# Mutating a nanobody against a Brenneria immunity protein

The target was a contact-dependent growth inhibition system immunity protein from Brenneria.

Target sequence: MFSRLIPLWAKSNKQKYSSVKTLIGVFFGPDYDIFGQDINEIMINYTSTVNDASRAILRDQLNALLDIQDDAELDSIMSELAENQFRPEPWGETWRSYLSKIKNYLV

Starting nanobody (numbered sequentially along the chain): QVQLQESGGGLVQAGGSLRLSCAASGNSDDFFFLGWYRQAPGKEREFVAAINVTGKEFYADSVKGRFTISRDNAKNTVYLQMNSLKPEDTAVYYCASLGRLYWGQGTQVTVSS

Predicted starting complex, target first:
């Protein structure tokens, strides 16, 4: 049915994943310790401040990122979204494990 | 695109007050947190205060009790009321949309002793 349609993902990565970009840039940015000392504390703070609709949008974007099977492709996209200001490795994570952890807070 | 328009900076005597404003326009997702940073000469930019869309406020320890951040969501505008100003508050103050790392051009605050 849709094989001849131009995919909606033709948007830029920053547009397509804007809520993920916001999460990383705000809550995991240089001032992350305002929100918590680890991913758990930071995500509890995040979820206490947003409504269900905002959480659902973020969850959908996380699902789309986690559906990317090629880790090199995921790394490229996530590096673009993070604007080289955040890496998961100092937190003991990969991009995939980090995104999976974040998603678990958005039930 | 996101645009941040700052106003309210200036020269004030120690013990005085200033009120900074930052009007933001653009995608509302970009304005989840709006806030203020400052940079004194020769120092790194430091966090001052931020407020999210639900009104939750955050402050650096150095300004707690003296500065108050507030937000008008209908106008996408944040305000920083700065009271009991000290010479060490002298800096360029930047409004920021922390979700997209957008920065205003900065407004100078100078507190004379």
């Amino acid at each position: 049915m849709f094989s001849r349609l131009i995919p909606l993902w033709a948007k830029s990565n920053k547009q397509k994943y804007s809520s993920v970009k916001t999460l990383i840039g705000v809550f995991f940015g240089p001032d992350y310790d305002i929100f918590g000392q680890d991913i758990n504390e930071i995500m509890i703070n995040y979820t206490s401040t947003v409504n269900d609709a905002s959480r659902a949008i973020l969850r959908d974007q996380l699902n789309a990122l986690l559906d990317i099977q090629d880790d090199a492709e995921l790394d490229s996209i996530m590096s673009e979204l993070a604007e080289n200001q955040f890496r998961p490795e100092p937190w003991g994570e990969t991009w995939r494990s980090y995104l999976s952890k974040i998603k678990n807070y958005l039930v | 695109q996101v645009q941040l328009q700052e106003s309210g900076g200036g020269l004030v005597q120690a013990g005085g007050s200033l009120r900074l404003s930052c009007a933001a326009s653009g995608n509302s997702d970009d304005f989840f947190f709006l806030g203020w940073y400052r940079q004194a000469p020769g120092k790194e930019r430091e966090f001052v205060a931020a407020i999210n869309v639900t009104g939750k406020e955050f402050y650096a320890d150095s300004v707690k009790g003296r500065f108050t951040i507030s937000r008008d969501n209908a106008k996408n505008t944040v305000y920083l009321q700065m009271n009991s100003l000290k010479p060490e508050d002298t800096a360029v103050y930047y409004c920021a949309s922390l979700g997209r790392l957008y920065w205003g051009q900065g407004t100078q605050v100078t507190v004379s002793s």

Every structure and binding verdict here came from computation, with no experimental measurement behind it.

## The CDR contacts around target T49, F35 and D31

For N52S, the model expected binding to rise over the starting nanobody. In CDR2, N52 had rested against target T49, whereas the shorter serine only grazed it. Less contact does not obviously explain a gain, though a small side chain may have let the loop sit more comfortably against that helix. This mutant became the template, the design on which further mutations were made.

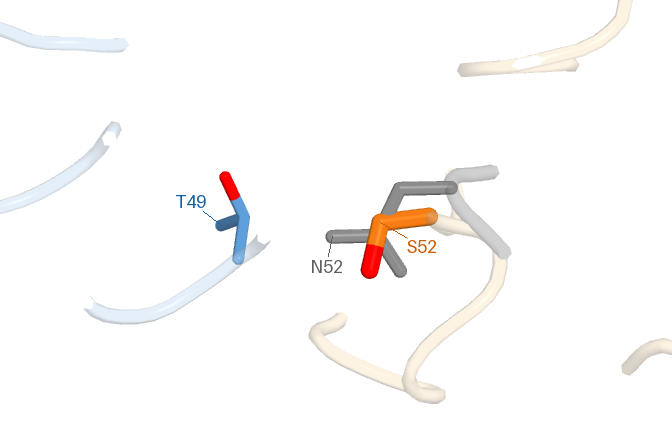
N52S beside target T49, with the old side chain in gray, the new one in orange and the target in blue. These views use one predicted model apiece and draw its polar contacts as dashes; the text counts only contacts that most of the models share.

The F33L and F58Y pair seemed to do little to predicted binding, so the template stayed. In CDR1, F33 had touched target V26, F27, F35 and T49, while leucine reached only F35. In CDR2, Y58 kept the ring's contacts with target I34, F35 and N45 and added hydrogen bonds to N45 and T49. A loss at one position may have cancelled a gain at the other.

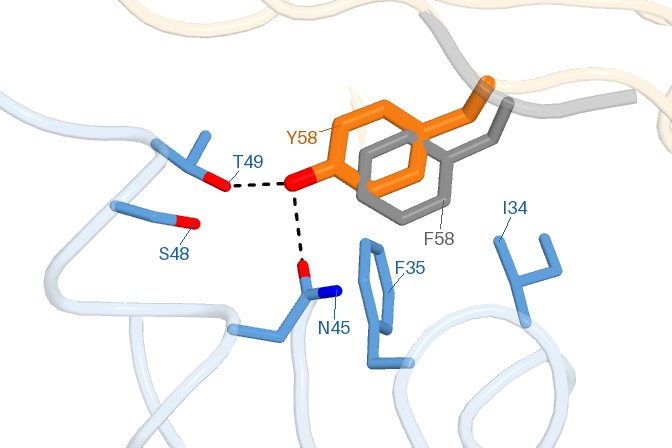
F58Y among target I34, F35, N45, S48 and T49.

R100H was predicted to reduce affinity and was dropped. This CDR3 arginine had lain against target P30 and formed a salt bridge with target D31. Histidine, shorter and mostly uncharged, made no lasting contact, and a new hydrogen bond from binder K56 to target N45 apparently could not compensate.

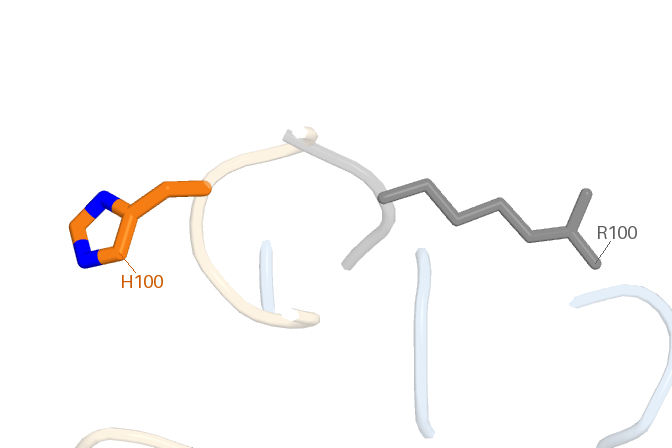
R100H, with the old binder laid onto the new pose and no target residue near enough to draw.

With L98M, the model expected stronger binding. The CDR3 leucine had touched target V26 and F35, and methionine kept only F35. Over in CDR2, however, S52 settled against target T49 and T54 gained a hydrogen bond to the backbone of target S48, while K56 lost its bond to that residue. The flexible methionine may have allowed a better overall seating. It joined the template.

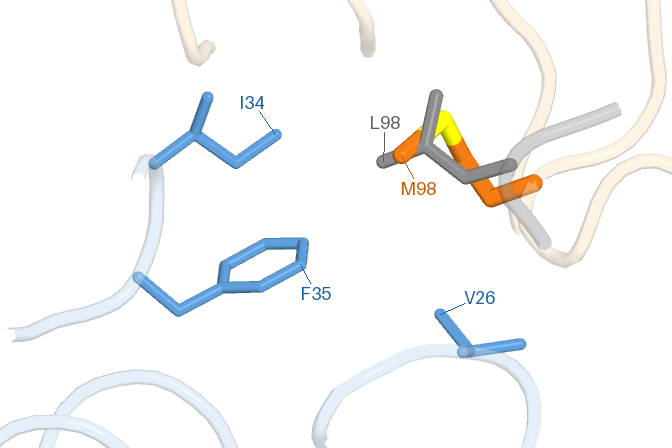
L98M near target V26, I34 and F35.

## The aromatic contacts and their neighbours

Combining F32L, F33Y and L101E seemed to help predicted binding, and all three were carried forward. In CDR1, L32 gave up the phenylalanine's contact with target T22. Y33 picked up T22 in place of target F35, kept V26, F27 and T49, and hydrogen-bonded to T49. Tyrosine suits such a mixed surface, offering a ring to the hydrophobic residues and a hydroxyl to the threonine.

In CDR3, E101 formed a salt bridge with target K21, where leucine had found no partner. Meanwhile, binder T54 lost its bond to the target S48 backbone and its contact with V50. The gain could not be assigned to any one mutation.

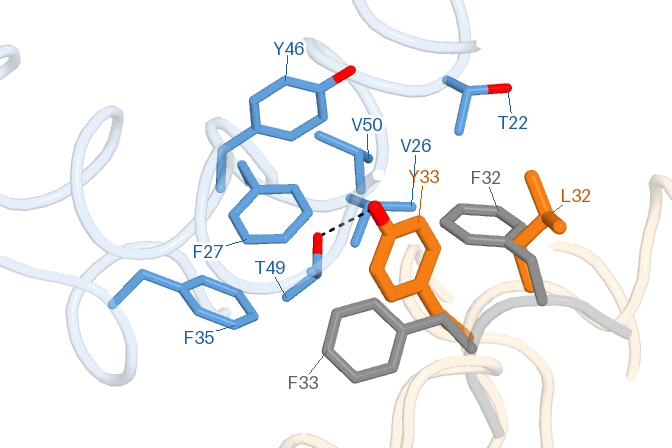
F33Y and F32L with target T22, V26, F27, F35, Y46, T49 and V50.

F58S with G99A came out as strongly affinity-reducing in the prediction and was discarded. Binder F58 had covered target I34, F35, N45 and T49, while G99 in CDR3 had just brushed target G25 and V26. The model could not place the mutant reliably, leaving no new contacts to read. Removing a large ring from a hydrophobic patch was a likely cause, although the alanine could have contributed.

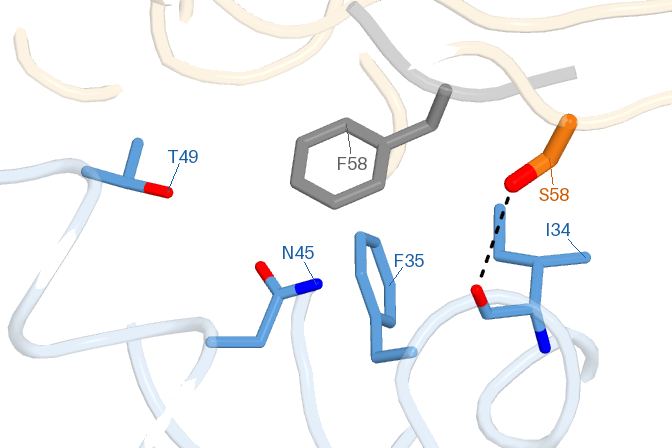
F58S with target I34, F35, N45 and T49.

For S52T plus F58M, the model expected binding to fall sharply, and neither was kept. T52 still met target T49, but M58 held only target F35, giving up I34, N45 and T49. Binder Y33 and T54 also lost their packing against target T49, as did binder K56 against target S48. Methionine probably could not replace the broad, flat ring, though the branched threonine might also have displaced its neighbours.

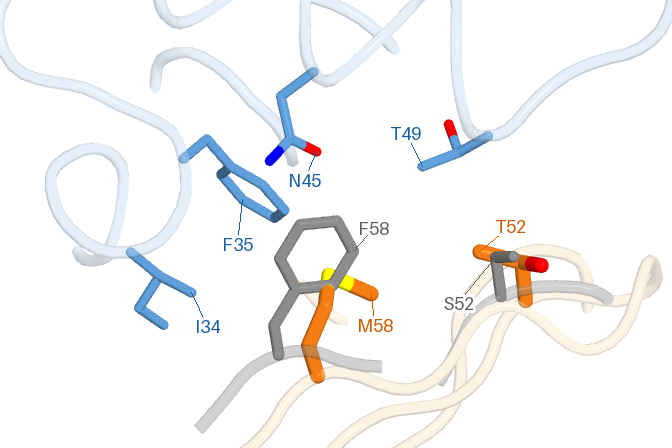
F58M and S52T beside target I34, F35, N45 and T49.

## CDR3 along the target helix from K21 to V26

The E57T and G99D changes appeared to help in the model, and both entered the template. Position 57 in CDR2 had no stable target contact before or after. D99 sat against target G25, which the binder's glycine had only skimmed, and binder M98 lost its contact with target F35. A glycine in a target helix leaves room for an incoming side chain, which may have suited aspartate, but the two mutations were not tested separately.

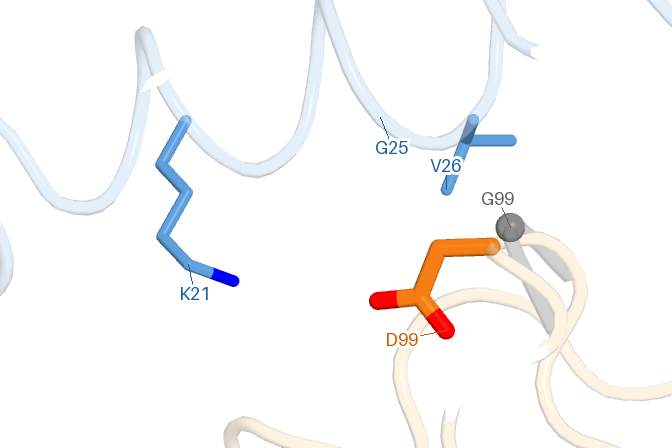
G99D next to target K21, G25 and V26.

E101R was computed to be roughly affinity-neutral, so glutamate stayed. In this template, binder E101 lay near target E83, another negative charge. Arginine turned that into a salt bridge but brought its own positive charge close to target K21. With opposite target charges nearby, either residue probably met both attraction and repulsion.

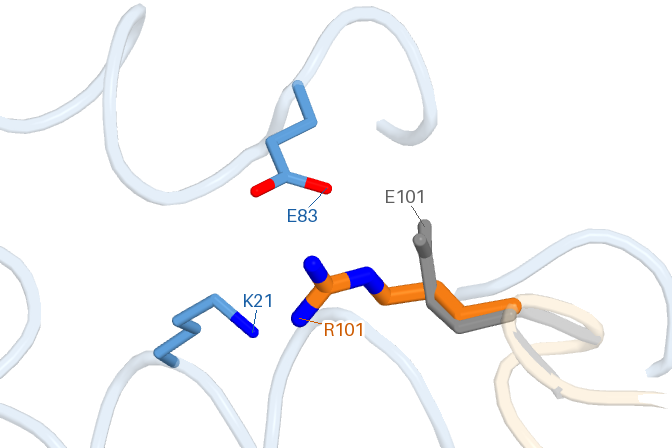
E101R with target K21 and E83.

For S52E with M98V, the model expected a steep fall in binding and found no dependable pose. In the template, which was retained, S52 touched target T49 and M98 now touched target V26. Glutamate may have been too large or too charged for the serine's spot, and valine too short to reach its partner. Either could have been responsible.

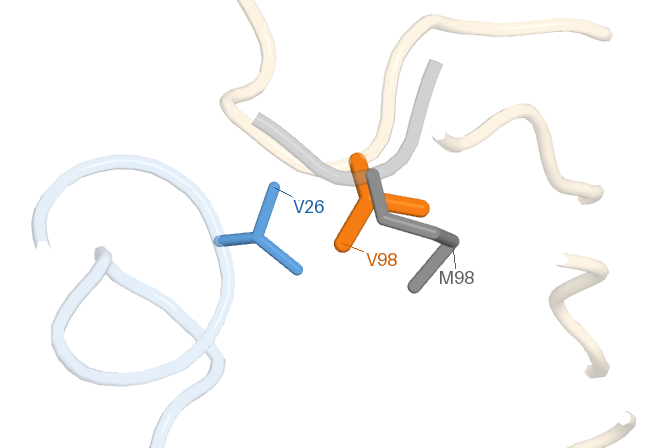
M98V beside target V26.

## The outer loop positions and the contacts they flank

Pairing V53T with D99N seemed to hurt predicted binding badly, and the pair was rejected. V53 in CDR2 had made no lasting target contact, and D99 had rested on target G25. Both substitutions roughly preserved shape, yet the mutant could not be docked with confidence. The contacts did not explain so large an effect.

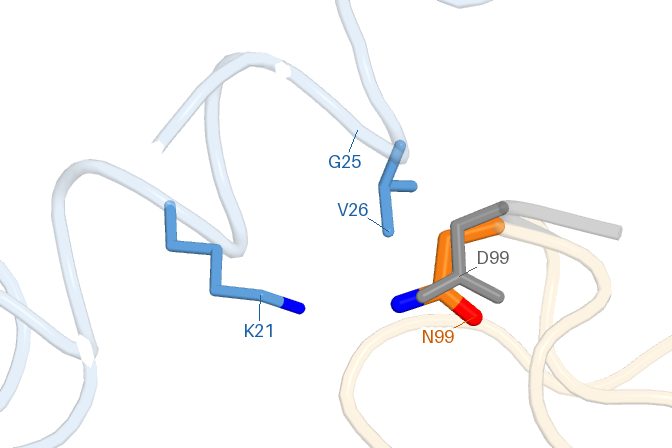
D99N with target K21, G25 and V26.

S28I was predicted to be strongly affinity-reducing and was left out. Neither serine nor isoleucine at this CDR1 position engaged the target steadily, so the contacts offered no explanation. A bulky, branched residue might have altered the loop that presents binder Y33, but that was only a guess.

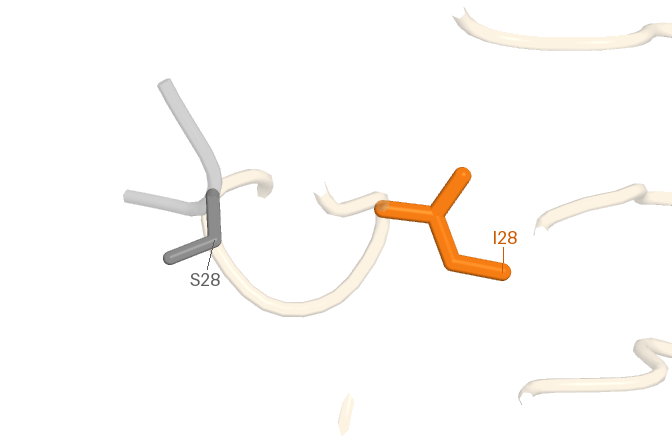
S28I, with the old binder overlaid on the new pose and no target residue within drawing range.

With S52T and R100I together, the model expected much weaker binding, and the template stood. Binder S52 had touched target T49, and R100 had engaged target P30 and D31, but the mutant had no trustworthy pose. Isoleucine cannot form a salt bridge, so the result fitted the loss seen with R100H. Still, both mutants carrying S52T had fared very poorly, so threonine could have shared the blame.

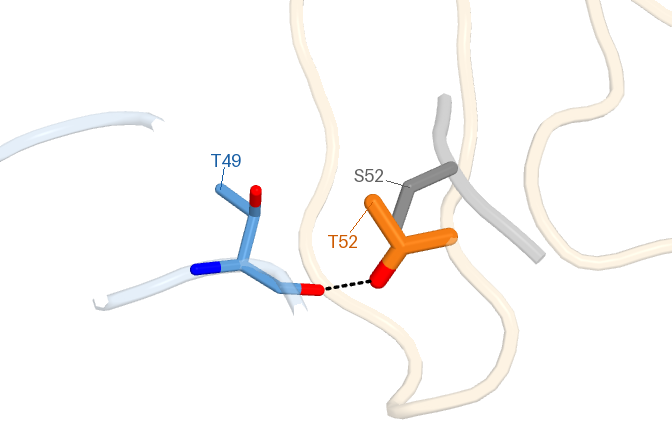
S52T next to target T49.

D99N on its own seemed to make little difference to predicted binding and was not adopted. Asparagine lay against target G25 just as aspartate had, suggesting that the contact did not need a negative charge. This shifted suspicion for the earlier V53T and D99N result toward V53T, or toward the combination.

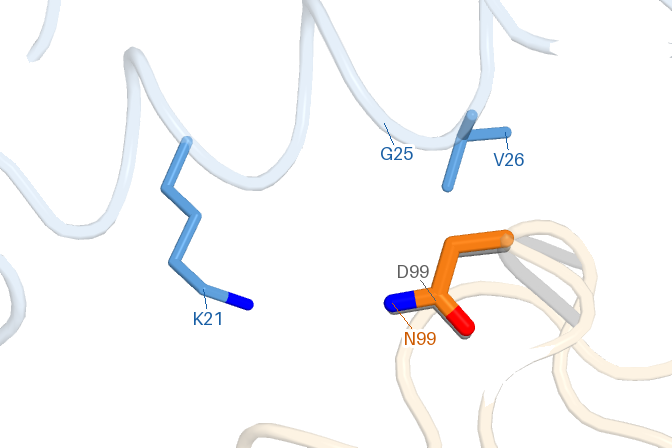
D99N near target K21, G25 and V26.

The S28I, D29E and V53T mutant was predicted to lower affinity and was set aside. None of these CDR1 and CDR2 positions held a stable target contact before or after, so the cause was unclear. The loss was milder than with S28I alone, a hint that these effects did not simply add up.

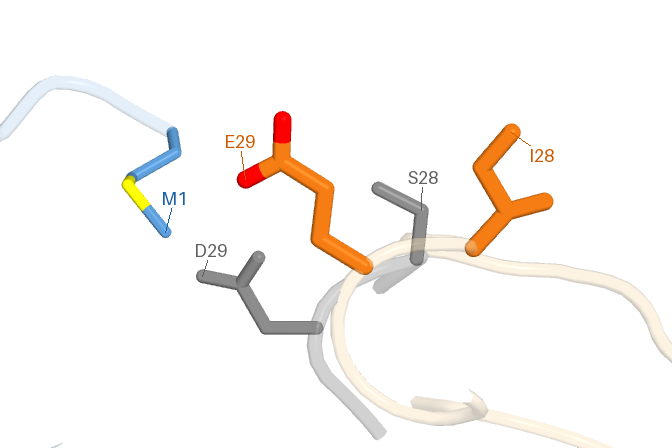
D29E and S28I with target M1.

For S28I with D99N, the model expected binding to fall, so the template was unchanged. N99 preserved the contact with target G25, and position 28 again had no steady partner. Since D99N alone had been about neutral, isoleucine was the likelier cause, although the drop was smaller than it had produced by itself.

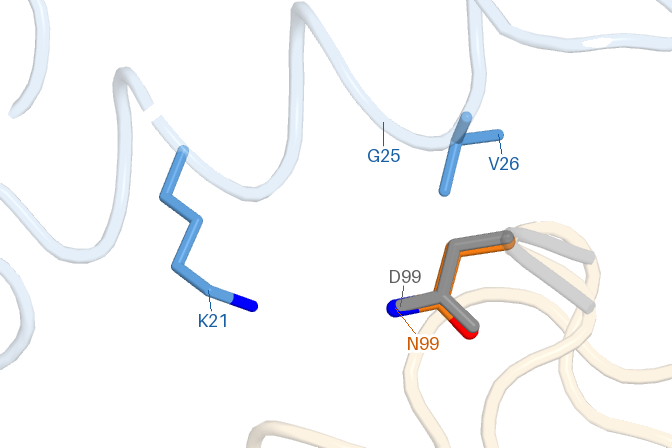
D99N alongside target K21, G25 and V26.

Together, Y33F, F58D and R100I appeared to hurt modelled binding severely, and none was kept. No reliable pose emerged. Y33F removed the hydroxyl from a residue that had hydrogen-bonded to target T49, F58D put a charge where a ring had covered target I34 and F35, and R100I removed the partner of target D31. Phenylalanine at 33 had supported an interface in earlier templates, which made the other two the stronger suspects.

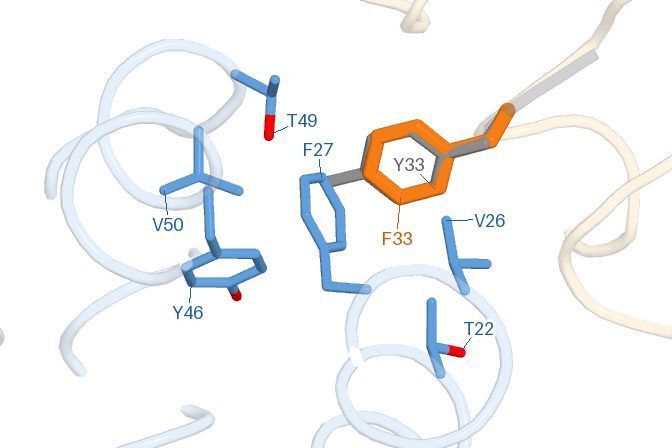
Y33F, with the mutant laid onto the template's pose, among target T22, V26, F27, Y46, T49 and V50.

## The whole interface

The best design carried F32L, F33Y, N52S, E57T, L98M, G99D and L101E. Its interface was modelled with confidence, and it was predicted to bind far better than the starting nanobody.

Final sequence: QVQLQESGGGLVQAGGSLRLSCAASGNSDDFLYLGWYRQAPGKEREFVAAISVTGKTFYADSVKGRFTISRDNAKNTVYLQMNSLKPEDTAVYYCASMDREYWGQGTQVTVSS

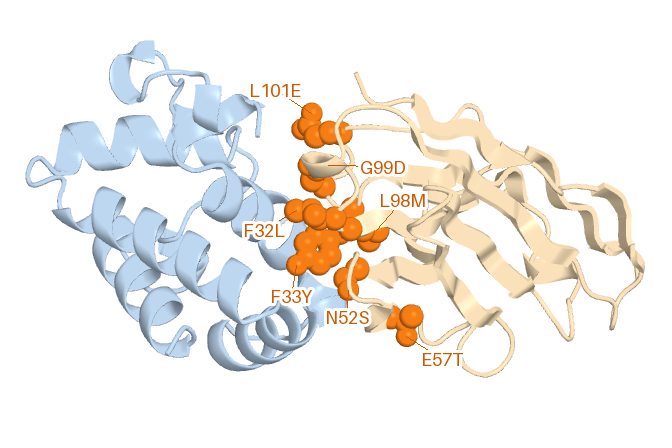
The final complex, with the target in pale blue, the binder in pale orange and the side chains that differ from the start as orange spheres.

Against this target, the predictions favored two aromatic anchors and a long positive side chain. Binder Y33 spanned target T22, V26, F27 and T49, with a hydrogen bond to T49. Binder F58 covered target I34, F35, N45 and T49, and binder R100 lay on target P30 while pairing with D31. The framework supported these with Y37 hydrogen-bonded to target D31 and F47 against target I34, though neither position was varied.

Around those anchors, the predictions favored a small serine at binder position 52, with T54 and K56 also meeting target T49, and a flexible methionine at 98 against target V26. Aspartate or asparagine served about equally at binder position 99, as did glutamate or arginine at 101. They argued against replacing R100 or putting isoleucine at 28. On the less direct evidence of combined mutations, they also disfavored removing the ring at 58, enlarging 52 or making 53 polar.